Designing a nanobody against a bacterial PhnB-like protein

The target is a bacterial PhnB-like domain-containing protein: MPRISTYVNFPGNAEEAFLFYQSIFKTEFVNGIQRFGELPVDENQPPVPDSIQHMVLHIELPLLNDHILMASDAPAELGFSVSTGNNMHICVEPDSKEEAQRIFDGLSDGAVITMPIQDMFWGAYYGTLTDQFGINWMITFTAK

The starting nanobody, numbered sequentially along its chain: EVQLVESGGGLVQAGGSLRLSCVASGITFPLLYMAWYRQPPGNERDWVATILGSLPTYADSVKGRFTVSRDNAKNTLYLQMNSLEPEDTATYYCWDGLNKIWGQGTLVTVSS

Structure prediction before any mutation:
Amino acid sequence: MPRISTYVNFPGNAEEAFLFYQSIFKTEFVNGIQRFGELPVDENQPPVPDSIQHMVLHIELPLLNDHILMASDAPAELGFSVSTGNNMHICVEPDSKEEAQRIFDGLSDGAVITMPIQDMFWGAYYGTLTDQFGINWMITFTAK
Amino acid sequence: EVQLVESGGGLVQAGGSLRLSCVASGITFPLLYMAWYRQPPGNERDWVATILGSLPTYADSVKGRFTVSRDNAKNTLYLQMNSLEPEDTATYYCWDGLNKIWGQGTLVTVSS
């Protein structure tokens, strides 16, 4: 089946971020955490640097309705530069106003609230925030 | 399928320089974890240099003389070899550590 997923890079704290998201969405990582320390190294090569061995090579977390959030660390030690922006949001539409409130409140820990979750003139219970890791979220619920 | 094709080998006088290239085709990931190896005539394959992201490491025998780099836009790994010595004579191989794939090799002969 075709599918779409969201892939995010972190500067070295992907595991911390995904444990945070796991506590909110109450799902389990797919196939655990793949780490830089698991890269194949021939006996004649030096090992992967100690400072990055624990960092995330790949991690997957189901959010709602089988949408997968994926990530890897892109550390400065390897020449990467991660920056965050304001023009993309992960939009979450739970089954109830209660779940919308719960997820919004969970993500709000350490966040910048850009729109407090509230009833909007178009009929949605809606809010937006930038979480403590720089990811933008949009939470919305509309009664059918 | 990823394939690696080395080029740039040849005959060079001691003290000279060569630049080897390794072009990756069919790649689905960046050239994150790549290495150069060499096999001297009649000997086992030896590790030369590795690049992980932008972080290079080198075998002691080539440190200061060889430089590994890559150009992700061209899917190409490079090995700049300076101050070549006859002991550097070998077939040089490119290795992709993520896909666990070897190239076919390019022969470097350093003459006195």
């Amino acid at each position: 089946m075709p599918r779409i997923s969201t892939y995010v890079n972190f500067p070295g704290n992907a595991e911390e971020a995904f444990l945070f998201y796991q506590s909110i969405f109450k799902t389990e990582f797919v196939n655990g955490i793949q780490r830089f320390g698991e890269l194949p190294v021939d006996e004649n090569q030096p090992p992967v640097p100690d400072s990055i061995q624990h960092m995330v090579l790949h991690i997957e977390l189901p959010l709602l309705n089988d949408h997968i959030l994926m990530a890897s660390d892109a550390p400065a030690e390897l020449g990467f530069s991660v920056s965050t922006g304001n023009n993309m949001h992960i939009c979450v539409e739970p089954d109830s106003k209660e779940e919308a409130q719960r997820i919004f409140d969970g993500l709000s820990d350490g966040a910048v609230i850009t729109m407090p979750i509230q009833d909007m003139f178009w009929g949605a219970y809606y809010g937006t925030l930038t979480d403590q890791f720089g990811i933008n979220w949009m939470i919305t619920f509309t009664a059918k | 399928e990823v394939q690696l094709v080395e080029s740039g080998g040849g005959l060079v006088q001691a003290g000279g320089s060569l630049r080897l290239s390794c072009v990756a085709s069919g790649i689905t990931f960046p050239l994150l974890y790549m290495a150069w190896y060499r096999q001297p005539p009649g000997n086992e394959r030896d590790w030369v240099a590795t690049i992980l992201g932008s972080l290079p490491t080198y075998a002691d025998s080539v440190k200061g003389r060889f430089t590994v780099s890559r150009d992700n836009a061209k899917n190409t790994l490079y090995l700049q070899m300076n101050s070549l010595e006859p002991e550097d004579t070998a077939t040089y191989y490119c290795w992709d550590g993520l896909n666990k794939i070897w190239g076919q090799g390019t022969l470097v002969t350093v003459s006195s």

All structures and outcomes here are computed predictions, not measurements, and real binding may differ.

Q: What happens when the binder takes T57I+G97R, in its CDR2 and CDR3 loops?

A: It becomes a much poorer predicted binder. Originally, T57 rests against target P46 and G97 grazes target P40, but the variant has no reliable placement on the target. Arginine may be too large for the glycine's space, though either change could be responsible. The starting design remains the running best.

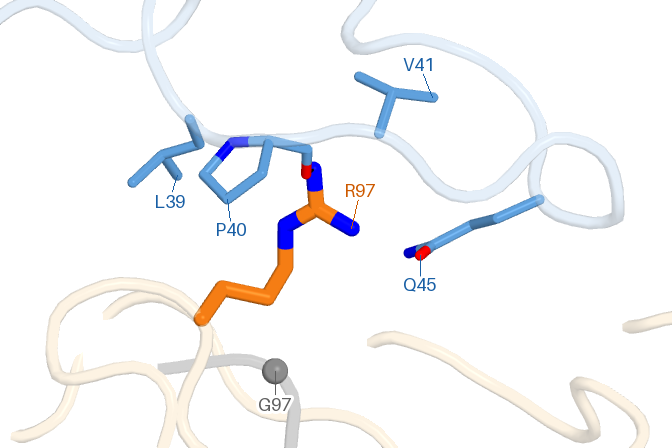
G97R, with the old residue in gray, the new in orange, and target L39, P40, V41 and Q45 in blue. Only one of the repeated predictions is pictured each time, with dashes for its possible hydrogen bonds; only those that persist from model to model count as bonds in the text.

Q: How does the binder fare with T50Y+L52F, both in CDR2?

A: This is a far poorer predicted binder, and the pair is dropped. L52 sits against the hydrophobic target residues V48 and L78, while T50 only brushes target Q45. With both rings added, no convincing complex forms, perhaps because they overfill the available space.

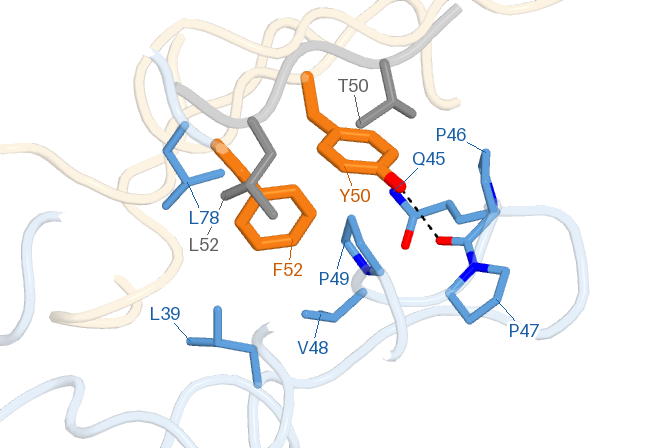
T50Y+L52F near target L39, Q45, P46, V48 and L78.

Q: What about two isoleucines in CDR2, S54I+T57I?

A: The result is a much poorer predicted binder with an uncertain position, and it is discarded. In the running best, the backbone of S54 hydrogen-bonds to that of target L78. Isoleucine branches close to the backbone and might strain this pairing. However, T57I, beside target P46, has now featured in two large setbacks and could explain both.

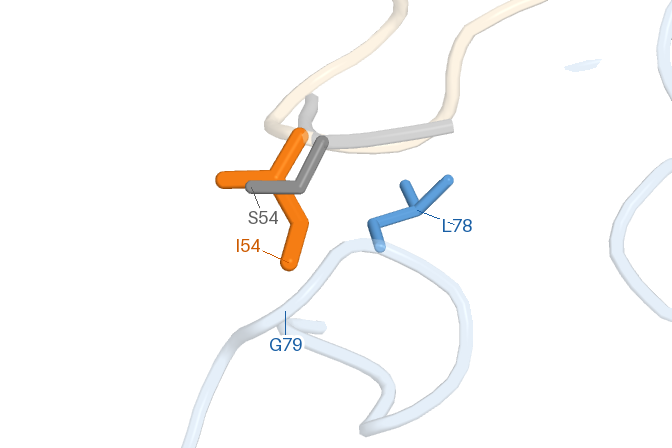
S54I beside target L78 and G79.

Q: Where does L32F+S54A, in CDR1 and CDR2, leave the design?

A: It is about as good a predicted binder as the running best, which stays. F32 keeps the leucine's contact with target F80 and also reaches target F36. A54 retains the backbone bond to target L78, so that bond does not need the serine hydroxyl. Elsewhere, binder Y37 loses its hydrogen bond to target D42, possibly offsetting the added aromatic contact.

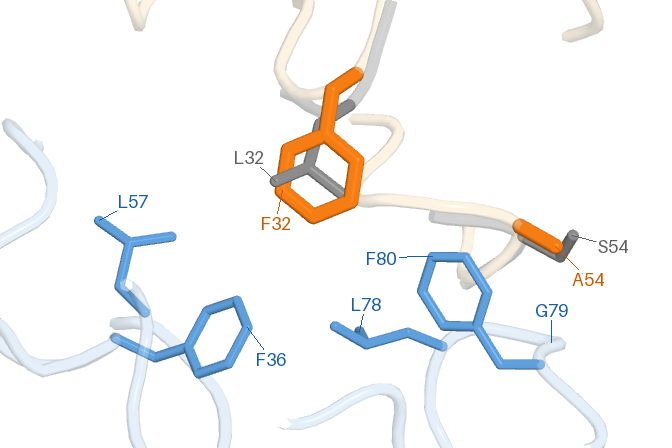
L32F+S54A with target F36, L57, L78, G79 and F80.

Q: What does F29N+N99R, in CDR1 and CDR3, do?

A: Predicted binding is essentially unchanged, and neither change is kept. These positions have no lasting contact with the target before or after, which may be why such different chemistry is tolerated.

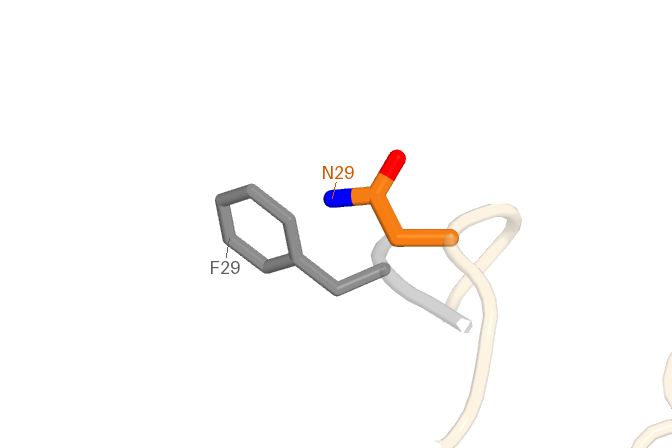
F29N, with no target residue near enough to draw.

Q: What follows from the single CDR1 change Y33R?

A: A far poorer predicted binder follows, so tyrosine stays. Y33 lies against target L39 and P40 and hydrogen-bonds to the backbone of P40. Arginine can also donate hydrogen bonds, yet the variant cannot be placed with confidence. This nonpolar stretch of target loop probably suits a ring better than a flexible, charged chain.

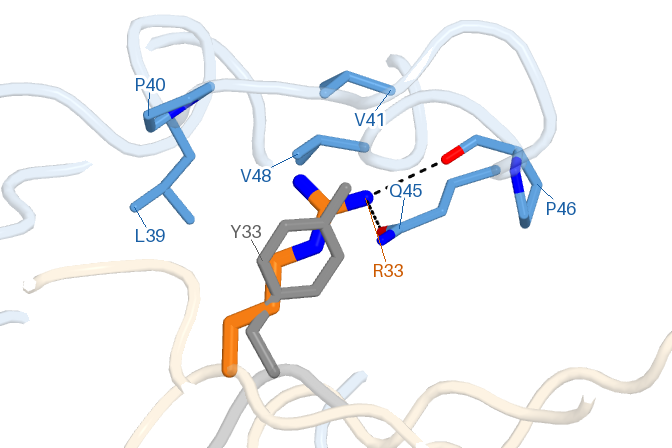
Y33R among target L39, P40, V41 and Q45.

Q: Suppose leucine enters both CDR1 and CDR3, as Y33L+G97L?

A: The variant is a much poorer predicted binder and is set aside. Its arrangement on the target is unresolved. L33 is hydrophobic but cannot supply the tyrosine's hydrogen bond to target P40, and L97 may crowd that same proline. This round cannot separate the two effects.

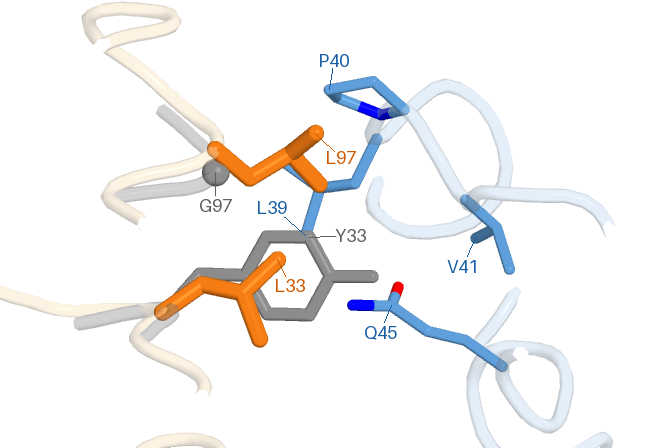
Y33L+G97L laid onto the earlier design's pose, with target L39, P40, V41 and Q45.

Q: How does G53Y, in CDR2, turn out?

A: It makes a poorer predicted binder, and glycine is retained. G53 only skims target L78, but its neighbors L52 and S54 both engage that residue. With tyrosine there is no dependable fit, suggesting that the loop needs glycine's small size or backbone freedom.

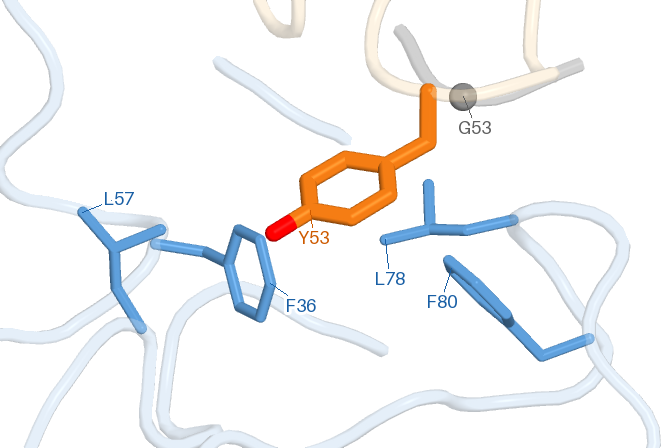
G53Y with target F36, L57, L78 and F80.

Q: What comes of Y33V+L52Y, across CDR1 and CDR2?

A: This design is a poorer predicted binder and is not adopted. Valine removes the ring that meets target L39 and P40, while Y52 adds bulk and a hydroxyl where leucine meets target V48 and L78. Either could do harm, but the modelled complex is too uncertain to show which.

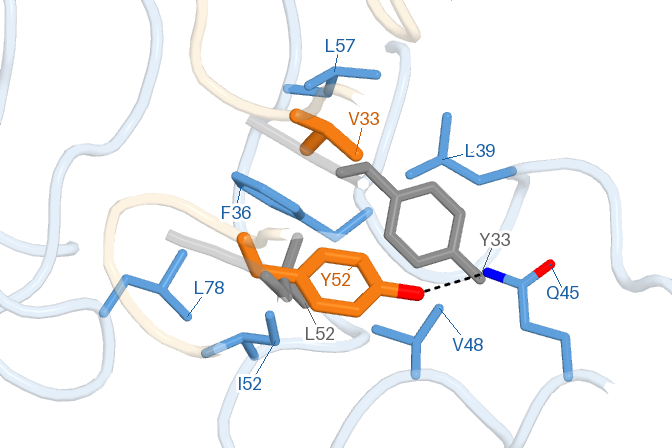
Y33V+L52Y amid target F36, L39, Q45, V48 and L78.

Q: And S54T+G97S, in CDR2 and CDR3?

A: The pair gives a poorer predicted binder, with no settled position, and the running best stands. Threonine branches like isoleucine and might disturb the backbone bond to target L78. Serine adds a side chain near target P40 and restricts the backbone more than glycine does. Neither explanation is isolated here.

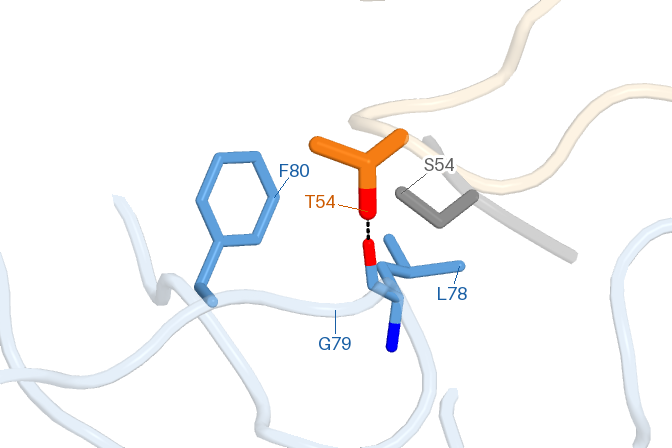
S54T alongside target L78, G79 and F80.

Q: What is the effect of Y33F+L98F, in CDR1 and CDR3?

A: A poorer predicted binder results, and both changes are left behind. F33 keeps the ring but lacks the hydroxyl for bonding to target P40, and F98 enlarges a residue that lightly touches target L39. No trustworthy placement emerges, hinting that a ring alone is insufficient at 33, unless F98 is the cause.

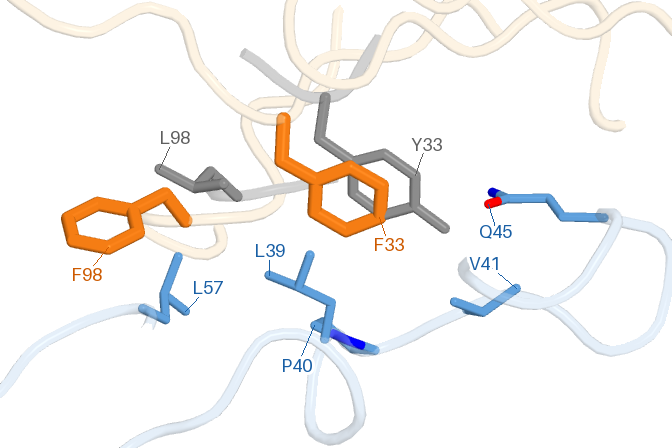
Y33F+L98F near target L39, P40, V41, Q45 and L57.

Q: How does the design respond to T28S+S54K, in CDR1 and CDR2?

A: It is a better predicted binder and becomes the running best. K54 preserves the backbone bond to target L78 and adds contact with target G79, where the absence of a side chain may leave room for lysine's long, unbranched one. Binder position 28 makes no stable contact either way, so K54 is the likelier contributor, though it is not tested alone.

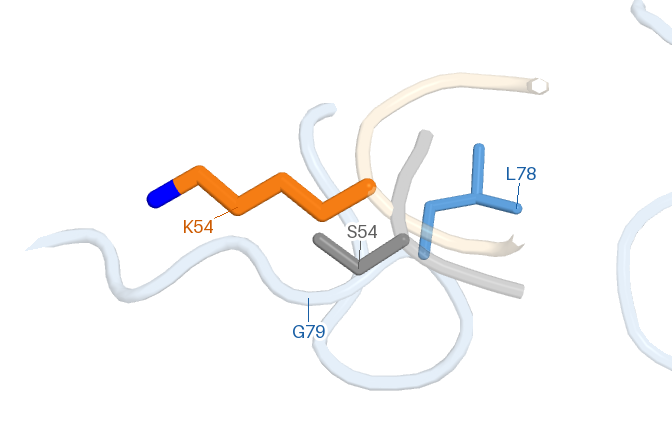
S54K next to target L78 and G79.

Q: On this new background, what does F29A+G97S, in CDR1 and CDR3, bring?

A: It brings a poorer predicted binder and is not kept. Position 29 still does not engage the target, and S97 grazes target P40 as glycine does. The differences lie elsewhere: binder T50 gains a hydrogen bond to target Q45, but binder Y33 loses its own bond to that residue, and binder L32 and Y37 lose their packing against target F80 and D42, respectively. Both rounds containing G97S have gone badly, which casts suspicion on it.

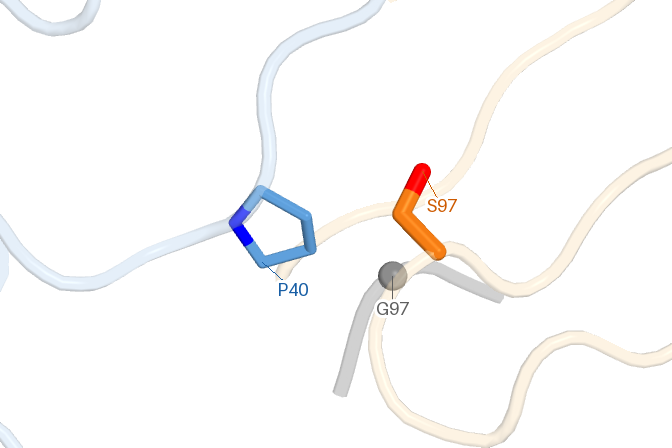
G97S beside target P40.

Q: What happens with K54E+L98V, in CDR2 and CDR3?

A: The variant is a comparable predicted binder, so K54 and L98 remain. E54 keeps the backbone bond to target L78 and lies against both L78 and G79. In the running best L98 reaches target L57, whereas the shorter valine merely brushes target L39. Charge at 54 seems unimportant, although a gain there could mask a loss at 98.

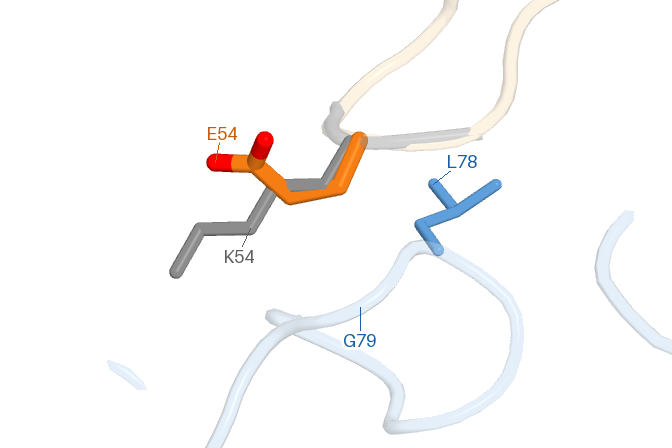
K54E with target L78 and G79.

Q: What does P30D, in CDR1, do on its own?

A: It makes a far better predicted binder, which becomes the running best. Neither proline nor aspartate holds any steady contact with the target, so direct contacts do not explain the gain. Elsewhere, binder W47, T50 and L52 newly settle against target D42, Q45 and L39, respectively, while binder Y37 loses a hydrogen bond to target Q45. Removing the rigid proline may let CDR1 relax and the whole binding face sit more closely.

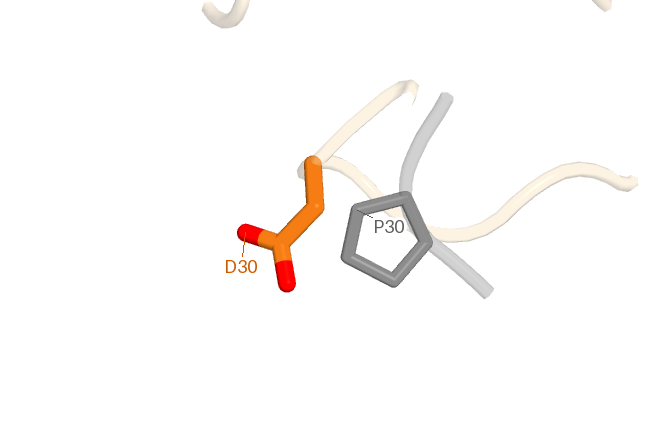
P30D, with no target residue close enough to show.

Q: How does W95F, in CDR3, compare?

A: It is a poorer predicted binder, and tryptophan stays. W95 leans on target P40, a contact the smaller phenylalanine does not sustain, and binder L52 also loses touch with target F36. The larger indole ring is probably needed to reach the proline.

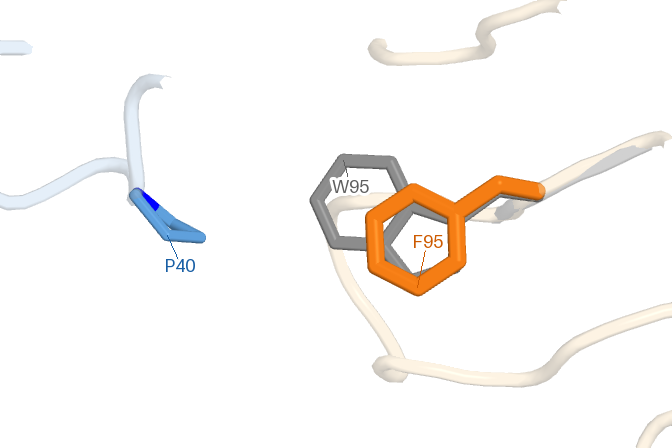
W95F beside target P40.

The best design overall carries T28S+P30D+S54K and is a far better predicted binder than the start, with an interface modelled at moderate confidence: EVQLVESGGGLVQAGGSLRLSCVASGISFDLLYMAWYRQPPGNERDWVATILGKLPTYADSVKGRFTVSRDNAKNTLYLQMNSLEPEDTATYYCWDGLNKIWGQGTLVTVSS

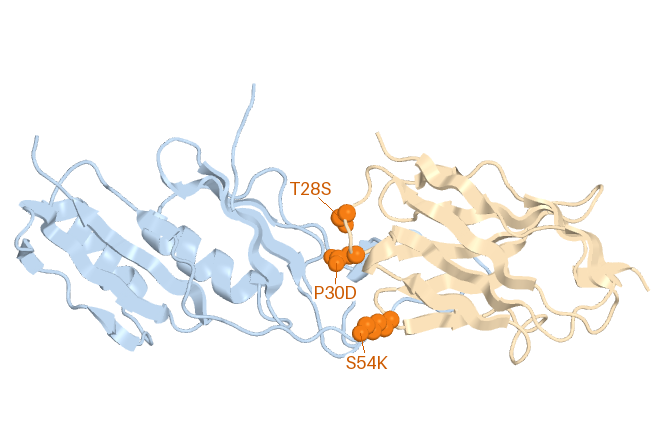
The final complex, with the target in pale blue, the binder in pale orange, and side chains that differ from the start as orange spheres.

For this target, the predictions favor large aromatic side chains along the proline-rich loop running from target L39 to P49. Binder Y33 and W95 meet target P40, with Y33 also hydrogen-bonding to its backbone and to target Q45. From the framework, Y37 bonds to target D42 and W47 covers target D42, N44, Q45 and P46. The binder's smaller T50 and T57 fit against target Q45 and P46.

The target's hydrophobic residues F36, L39, V48, P49, L57, L78 and F80 are met by binder leucines 32, 52, 55 and 98. Binder position 54 pairs with target L78 through its backbone and appears to accept unbranched side chains regardless of charge. Just outside the contact surface, aspartate is strongly favored over proline at binder position 30.

The predictions argue against replacing the binder's Y33, shrinking W95 or putting a large residue at G53. Less certainly, since the evidence comes from paired changes, they also discourage rings at 50 and 52, isoleucine at 57, branching near the backbone at 54, and giving up the glycine at 97.